The starting design was a nanobody directed at Immunity protein 53 from Micromonosporaceae. Residues are numbered sequentially along each chain, not by an antibody scheme.

Target: MGWDECLTELLVQLGDHDLVAMVKMDGERERGRWTVLVSGKPLDGEFVRWDGDDLDAGLSLVLTKLQERVPGLLD

Starting nanobody: QVQLVESGGGLVQPGGSLRLSCAASGFRVILNTMGWYRQAPGKQRELVARFGIASGISYADSVKGRFTISGDNAKNTVYLQMNSLKPEDTAVYYCNAGIPDEDDPDVIYNYWGQGTQVTVSS

Predicted complex (target, then binder):
């Protein structure tokens, strides 16, 4: 329960920065079943996308890129 | 440049408490998989507690309800609060960071601290 709320809190923080965030599980794929996609006004029409099988790693990579473009994210 | 420095180990009586600290530099602890492992003499290193952004916190069955992993983003530090300590908790405790490779996310680099000794006298 607490770490389900941790991901929820993360998504709320992204929304509070005017980001549009999606985390998707595609059960029909054999590989790269997770997708993380972030877009929104602060990214000026660009987006950050990751597909893979380790969601913890994927979120780490995406958030690292986002914090370079969105100052104060996760402060 | 990635460094992990554990502290807070020591000698304690059964039933006592300790708080371990892992000061990290070169990366942000909140953005990466963090863990506490331990290794007793003659045994393999075993996972004690783990944090992942998506997977959350998990504990080894032997420490559930007694140990708590937490963090302080401002200090870039991870903690392990150890309560109700038992002689079988005696080990060197290590902080671990799992940091994915920027180009190949199937590759995870594991970084370790030097370890801190915890001794629970029987």

The nanobody sat mainly against a helical stretch of the target. In CDR2, R50 formed a salt bridge with target D56, while I53, A54 and S55 hydrogen-bonded to that same aspartate. F51 and I57 leaned on the target's W3. CDR1 reached target S60, L63, Q67 and L74, and P100 of CDR3 covered target A57, S60 and L61.

All structures and binding effects here were computed, not measured. Each mutant was built on and compared with the best design so far, called the reference. Mutations came in pairs, so their individual effects remain uncertain.

The first mutant was I53→R/S55→N in CDR2. I53 had nestled against target L10 and L59, and S55 had hydrogen-bonded to target D56. With these mutations in place, the binder was predicted to underperform the reference. Both new residues kept the bonds to D56, but the arginine left L10 for target M1 and L63, and binder N32 lost its bond to target S60. A charge probably suited these leucine-rich surroundings poorly.

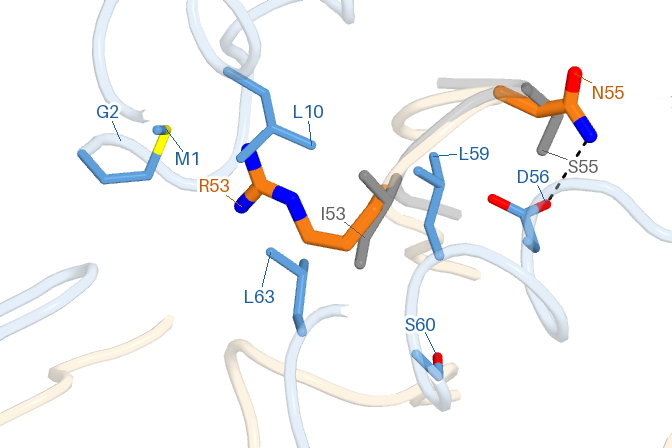
I53→R/S55→N near target L10, D56, L59 and L63, with old side chains in gray, new ones in orange and target residues in blue. Only one of the repeated predictions is pictured each time, with dashes for its possible hydrogen bonds; only those that persist from model to model count as bonds in the text.

Next came I53→F/P105→Y, changing the same isoleucine and a CDR3 proline that only grazed target W50, A57 and L61. The pair hurt predicted binding. F53 traded target L59 for L63, and Y105 settled against W50 and L61. The rings may have been too bulky, though the contacts gave no clear explanation.

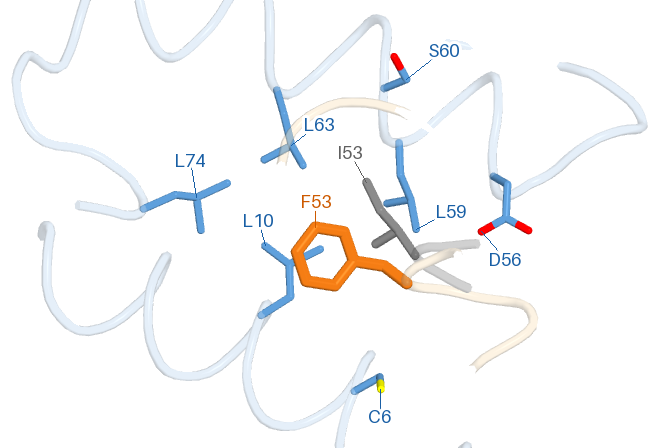
I53→F with target L10, L59 and L63.

S55→R/I57→Y replaced the serine bonded to target D56 and a CDR2 isoleucine resting on target W3. Owing to these mutations, the modelled complex weakened. R55 formed salt bridges with target D54 and D56, and Y57 bonded to the backbone of target W3 and D4. However, binder R50 lost its own bridge to D56, suggesting that the new arginine competed with it.

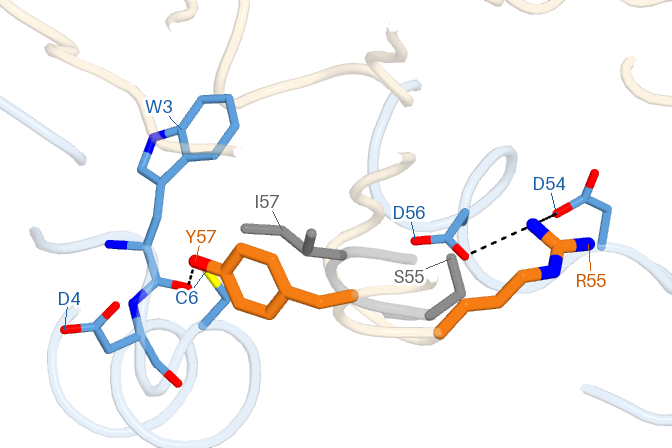
S55→R/I57→Y with target W3, D4, D54 and D56.

In F51→L/G56→Y, also in CDR2, the phenylalanine had lain against target W3 and the glycine had made no lasting contact. This binder was predicted to fall far short of the reference. L51 lost the tryptophan, which Y56 picked up, while binder A54 slipped away from target L55. Leucine may have lacked the reach, or the loop may have needed glycine's flexibility.

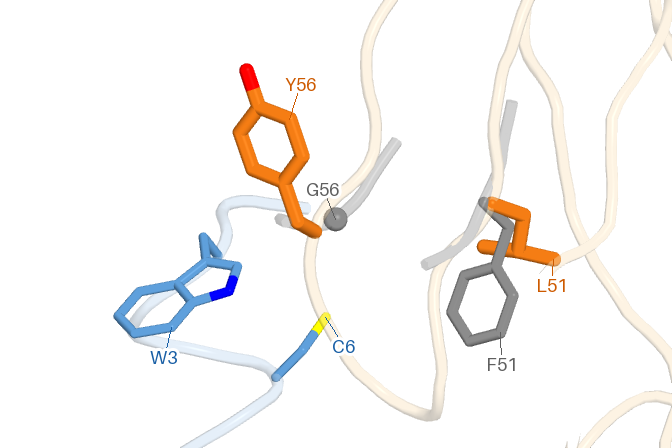
F51→L/G56→Y with target W3 and C6.

Consider G52→M/P100→N. G52 in CDR2 had skimmed target D56, and P100 had covered target A57, S60 and L61. Predicted binding suffered badly. The mutant could not be placed reliably on the target, leaving no contacts to interpret. Glycine and proline both shape loops, so either replacement could have disturbed the fit.

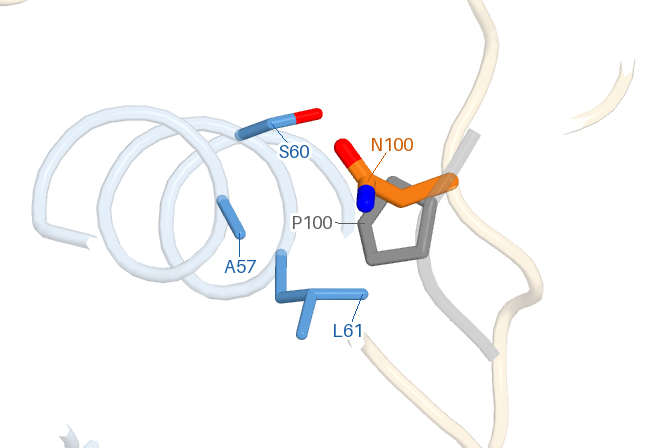
P100→N with target A57, S60 and L61.

F51→R/P105→G changed the ring beside target W3 and the proline at the fringe of target W50, A57 and L61. The modelled complex grew stronger, and this mutant became the reference. R51 lay against W3 and also hydrogen-bonded to its backbone, while G105 remained peripheral. Binder I53 gained target S60 and L63, and framework I69 met W3. Arginine plausibly suited the site because its flat, charged tip can both stack on a ring and donate hydrogen bonds, although the glycine may have contributed too.

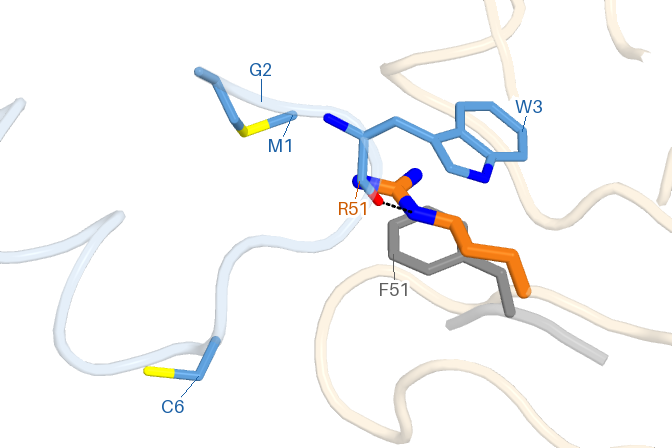
F51→R with target M1, G2 and W3.

I53→F/P100→S altered an isoleucine now touching target L59, S60 and L63, along with the proline over target A57, S60 and L61. With this pair, the binder was expected to perform far below the reference. F53 reached target M1 and L10, but S100 offered only a hydrogen bond to the A57 backbone. Losing proline's nonpolar cover probably mattered, though F53 had now appeared in two weaker mutants.

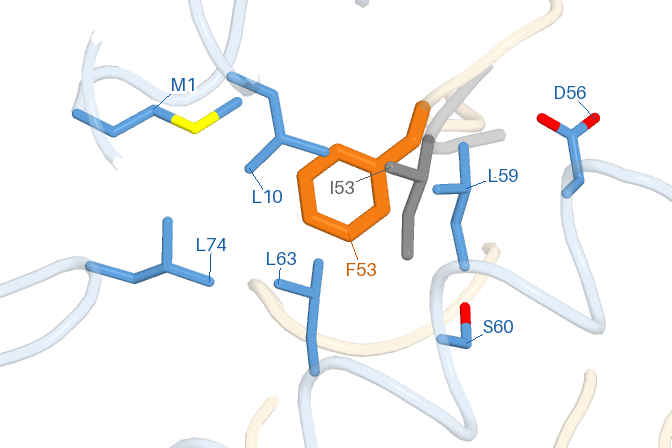
I53→F with target M1, L10, L59 and L63.

Take I30→W/R50→Q. In the reference, I30 of CDR1 touched target M1 and W3, and R50 paired with target D56. The change reduced predicted binding. W30 kept those contacts and bonded to the backbone of target G2, but Q50 made no lasting contact. The lost salt bridge was the likeliest cost.

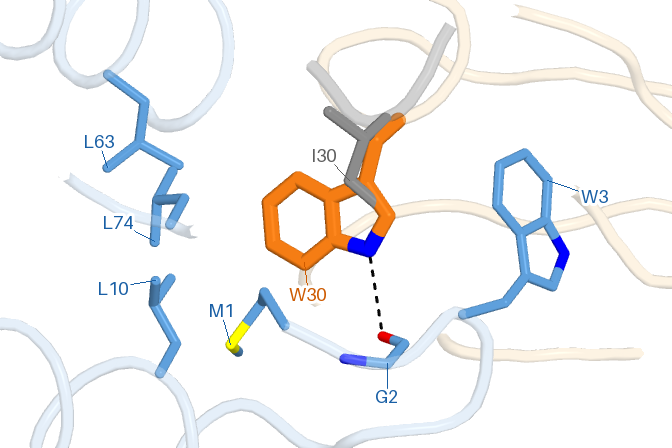
I30→W with target M1, G2 and W3.

I30→F/S55→K revisited the isoleucine at target M1 and W3 and the serine at target D56. As a result, the modelled complex weakened sharply. F30 held the same partners, while K55 kept its backbone bond to D56 but lost the side-chain bond and formed no salt bridge. Framework N73 also let go of target M1. A small hydroxyl seemed to serve D56 better than a long, charged side chain.

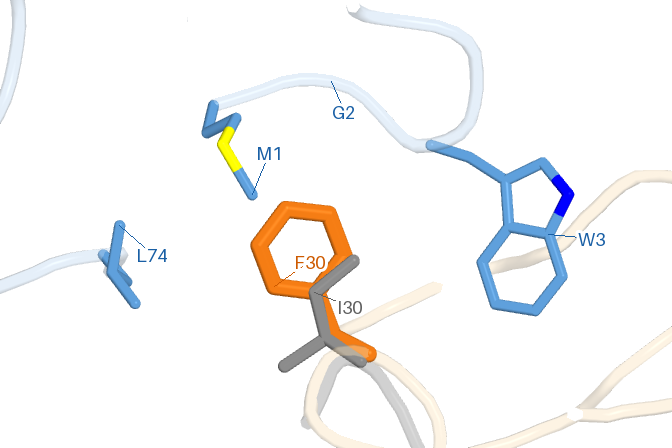
I30→F with target M1, G2 and W3.

V29→F/M34→L changed two CDR1 residues that both touched target W3. The resulting binder was predicted to trail the reference. Both replacements still touched W3, and binder R28 even gained a salt bridge with target D75, so the contacts did not explain the decline.

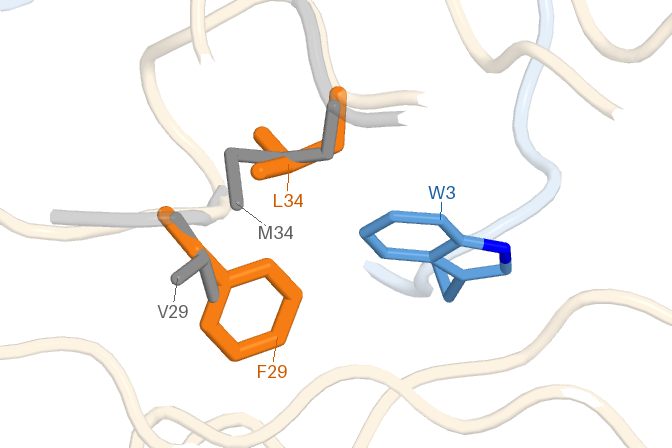
V29→F/M34→L with target W3.

Now take L31→S/D106→I. L31 of CDR1 had rested against target L63, T64 and L74, while D106 of CDR3 sat near the like-charged target D53. Computed binding declined. I106 removed that repulsion but found no partner, and binder E102 came close to another acid, target E68. S31 bonded to target Q67 but gave up T64 and L74, probably a poor exchange on this largely nonpolar patch.

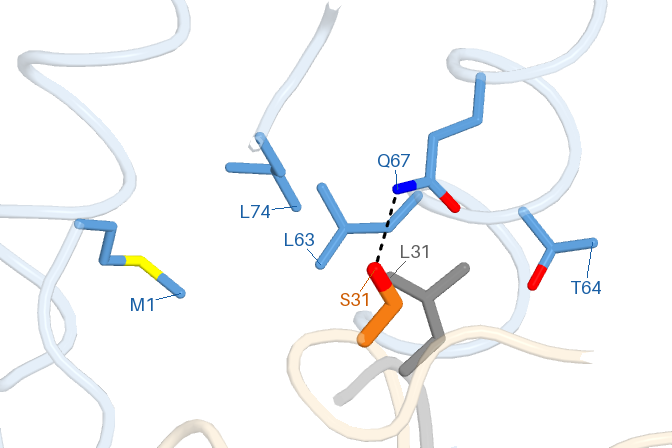
L31→S with target L63, T64, Q67 and L74.

I30→P/T33→I, both in CDR1, replaced the isoleucine against target M1 and W3 and a threonine that brushed target D56. The complex was predicted to weaken greatly. P30 lost W3 and only grazed target M1 and L74, while I33 pressed against D56. Proline may have distorted the loop, and a greasy neighbor probably did not suit the aspartate.

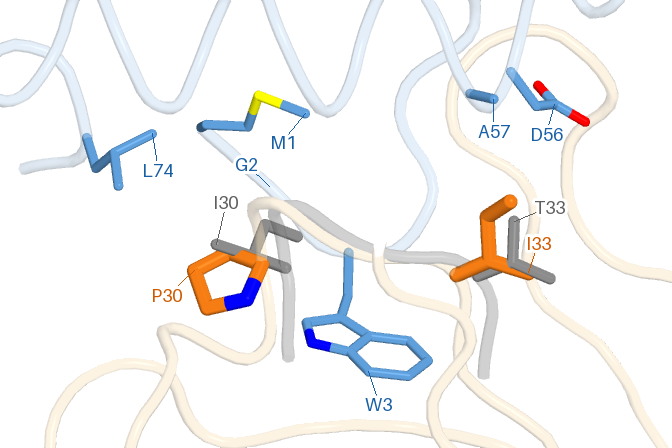
I30→P/T33→I with target M1, W3, D56 and L74.

L31→M/G105→A changed the leucine on target L63, T64 and L74 and the glycine hovering near target W50, A57 and L61. With these in place, the binder was predicted to outperform the reference, and it took over that role. M31 spanned L63, Q67 and L74, and A105 made firm contact with W50, A57 and L61. Binder R28 gained the salt bridge to target D75 and bonds to the backbone of target L73 and L74. A flexible methionine and one added methyl group probably each fitted without crowding.

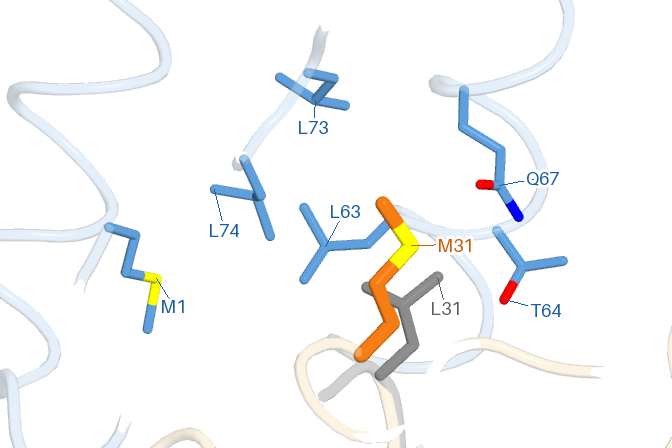
L31→M with target L63, Q67, L73 and L74.

Turn to R28→S/A54→I. R28 of CDR1 had gripped target L73, L74 and D75, and A54 of CDR2 had sat against target L55. The pair greatly harmed predicted binding. S28 made no steady contact, and I54 shifted to target L7 and L59. Serine was presumably too short to hold the target's C-terminal tail, and the larger isoleucine may have added strain.

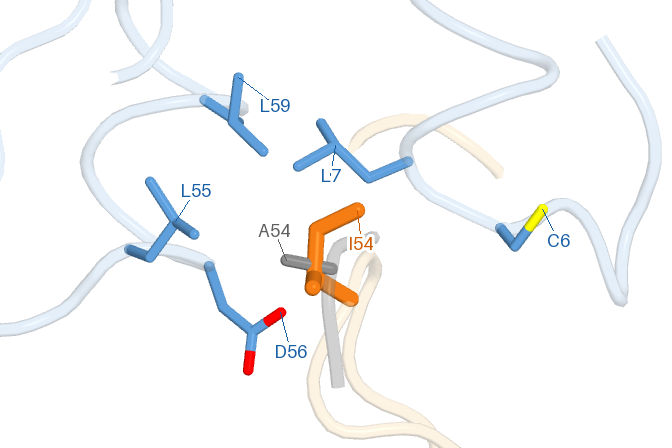
A54→I with target L7, L55, D56 and L59.

V29→Y/T33→S altered CDR1 residues that now only brushed target W3 and D56, respectively. Owing to the pair, the modelled complex lost strength. Y29 had no stable contact, and S33 stayed marginal. With so little change at the interface, the cause may have lain in the loop's own shape.

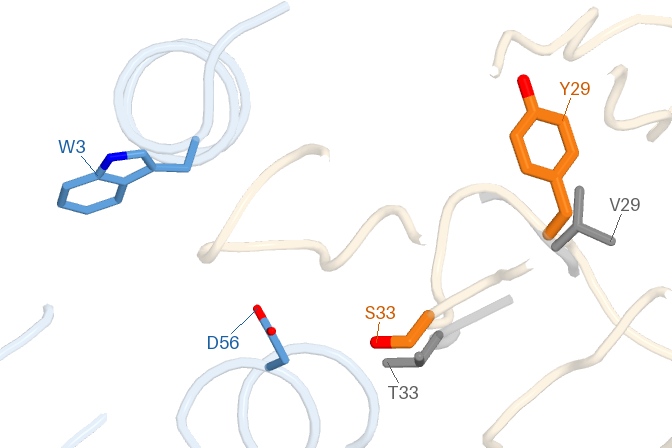
V29→Y/T33→S with target W3 and D56.

M31→L/A105→P restored two starting residues, replacing the methionine on target L63, Q67 and L74 and the alanine on target W50, A57 and L61. This binder was computed to perform below the reference. L31 swapped Q67 for target T64, P105 retained only W50, and binder R28 lost its bridge to target D75. This supported the value of methionine and alanine as a pair, without separating them.

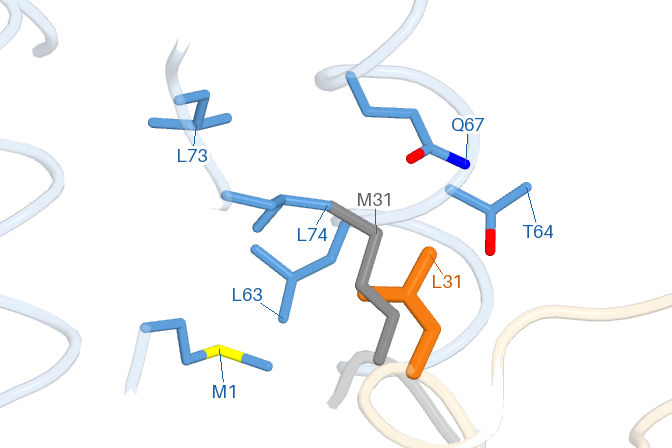
M31→L with target L63, T64, Q67 and L74.

Consider S55→G/A105→F, which changed the serine bonded to target D56 and the same CDR3 alanine. Predicted binding dropped steeply. G55 lost its hold on D56. F105 moved onto target L61 and K65, while binder P100 lost target A57 and S60, and binder E102 lost its bond to K65. The ring likely pushed CDR3 out of position.

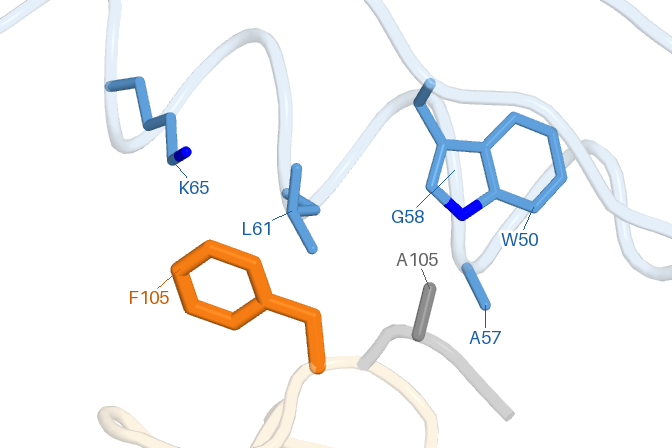
A105→F with target W50, A57, L61 and K65.

The best design overall carried L31→M/F51→R/P105→A. Its modelled interface was confident, and it was predicted to bind far better than the starting nanobody.

Final nanobody: QVQLVESGGGLVQPGGSLRLSCAASGFRVIMNTMGWYRQAPGKQRELVARRGIASGISYADSVKGRFTISGDNAKNTVYLQMNSLKPEDTAVYYCNAGIPDEDDADVIYNYWGQGTQVTVSS

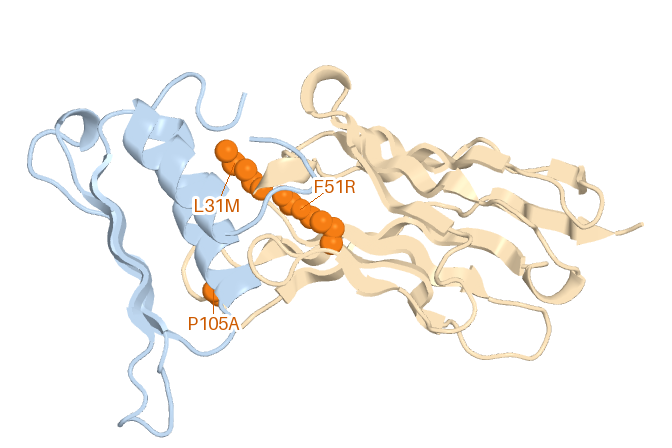
The whole final complex, with the target in pale blue, the binder in pale orange and side chains that differ from the start as orange spheres.

The predictions favored a binder that surrounded target D56, with a salt bridge from R50, backbone bonds from residues 53 to 55 and a small serine at 55. At target W3, they favored an arginine at binder position 51, able to lie against the ring and bond to the backbone, supported by I30 and M34. At the target's tail, they favored the long, positive R28 reaching D75.

Along the target's helix, the preference was for modestly sized nonpolar side chains: I53 against L59 and L63, M31 against L63 and L74, P100 over A57 and L61, and A105 beside W50.

Although paired mutations left individual blame uncertain, the predictions argued against aromatic rings at binder positions 29, 30, 53 and 105, a charge at 53, replacing S55, G52 or P100, and removing the arginines at 28 or 50. Extra contacts often accompanied weaker predicted binding, especially when an existing one was given up to make them.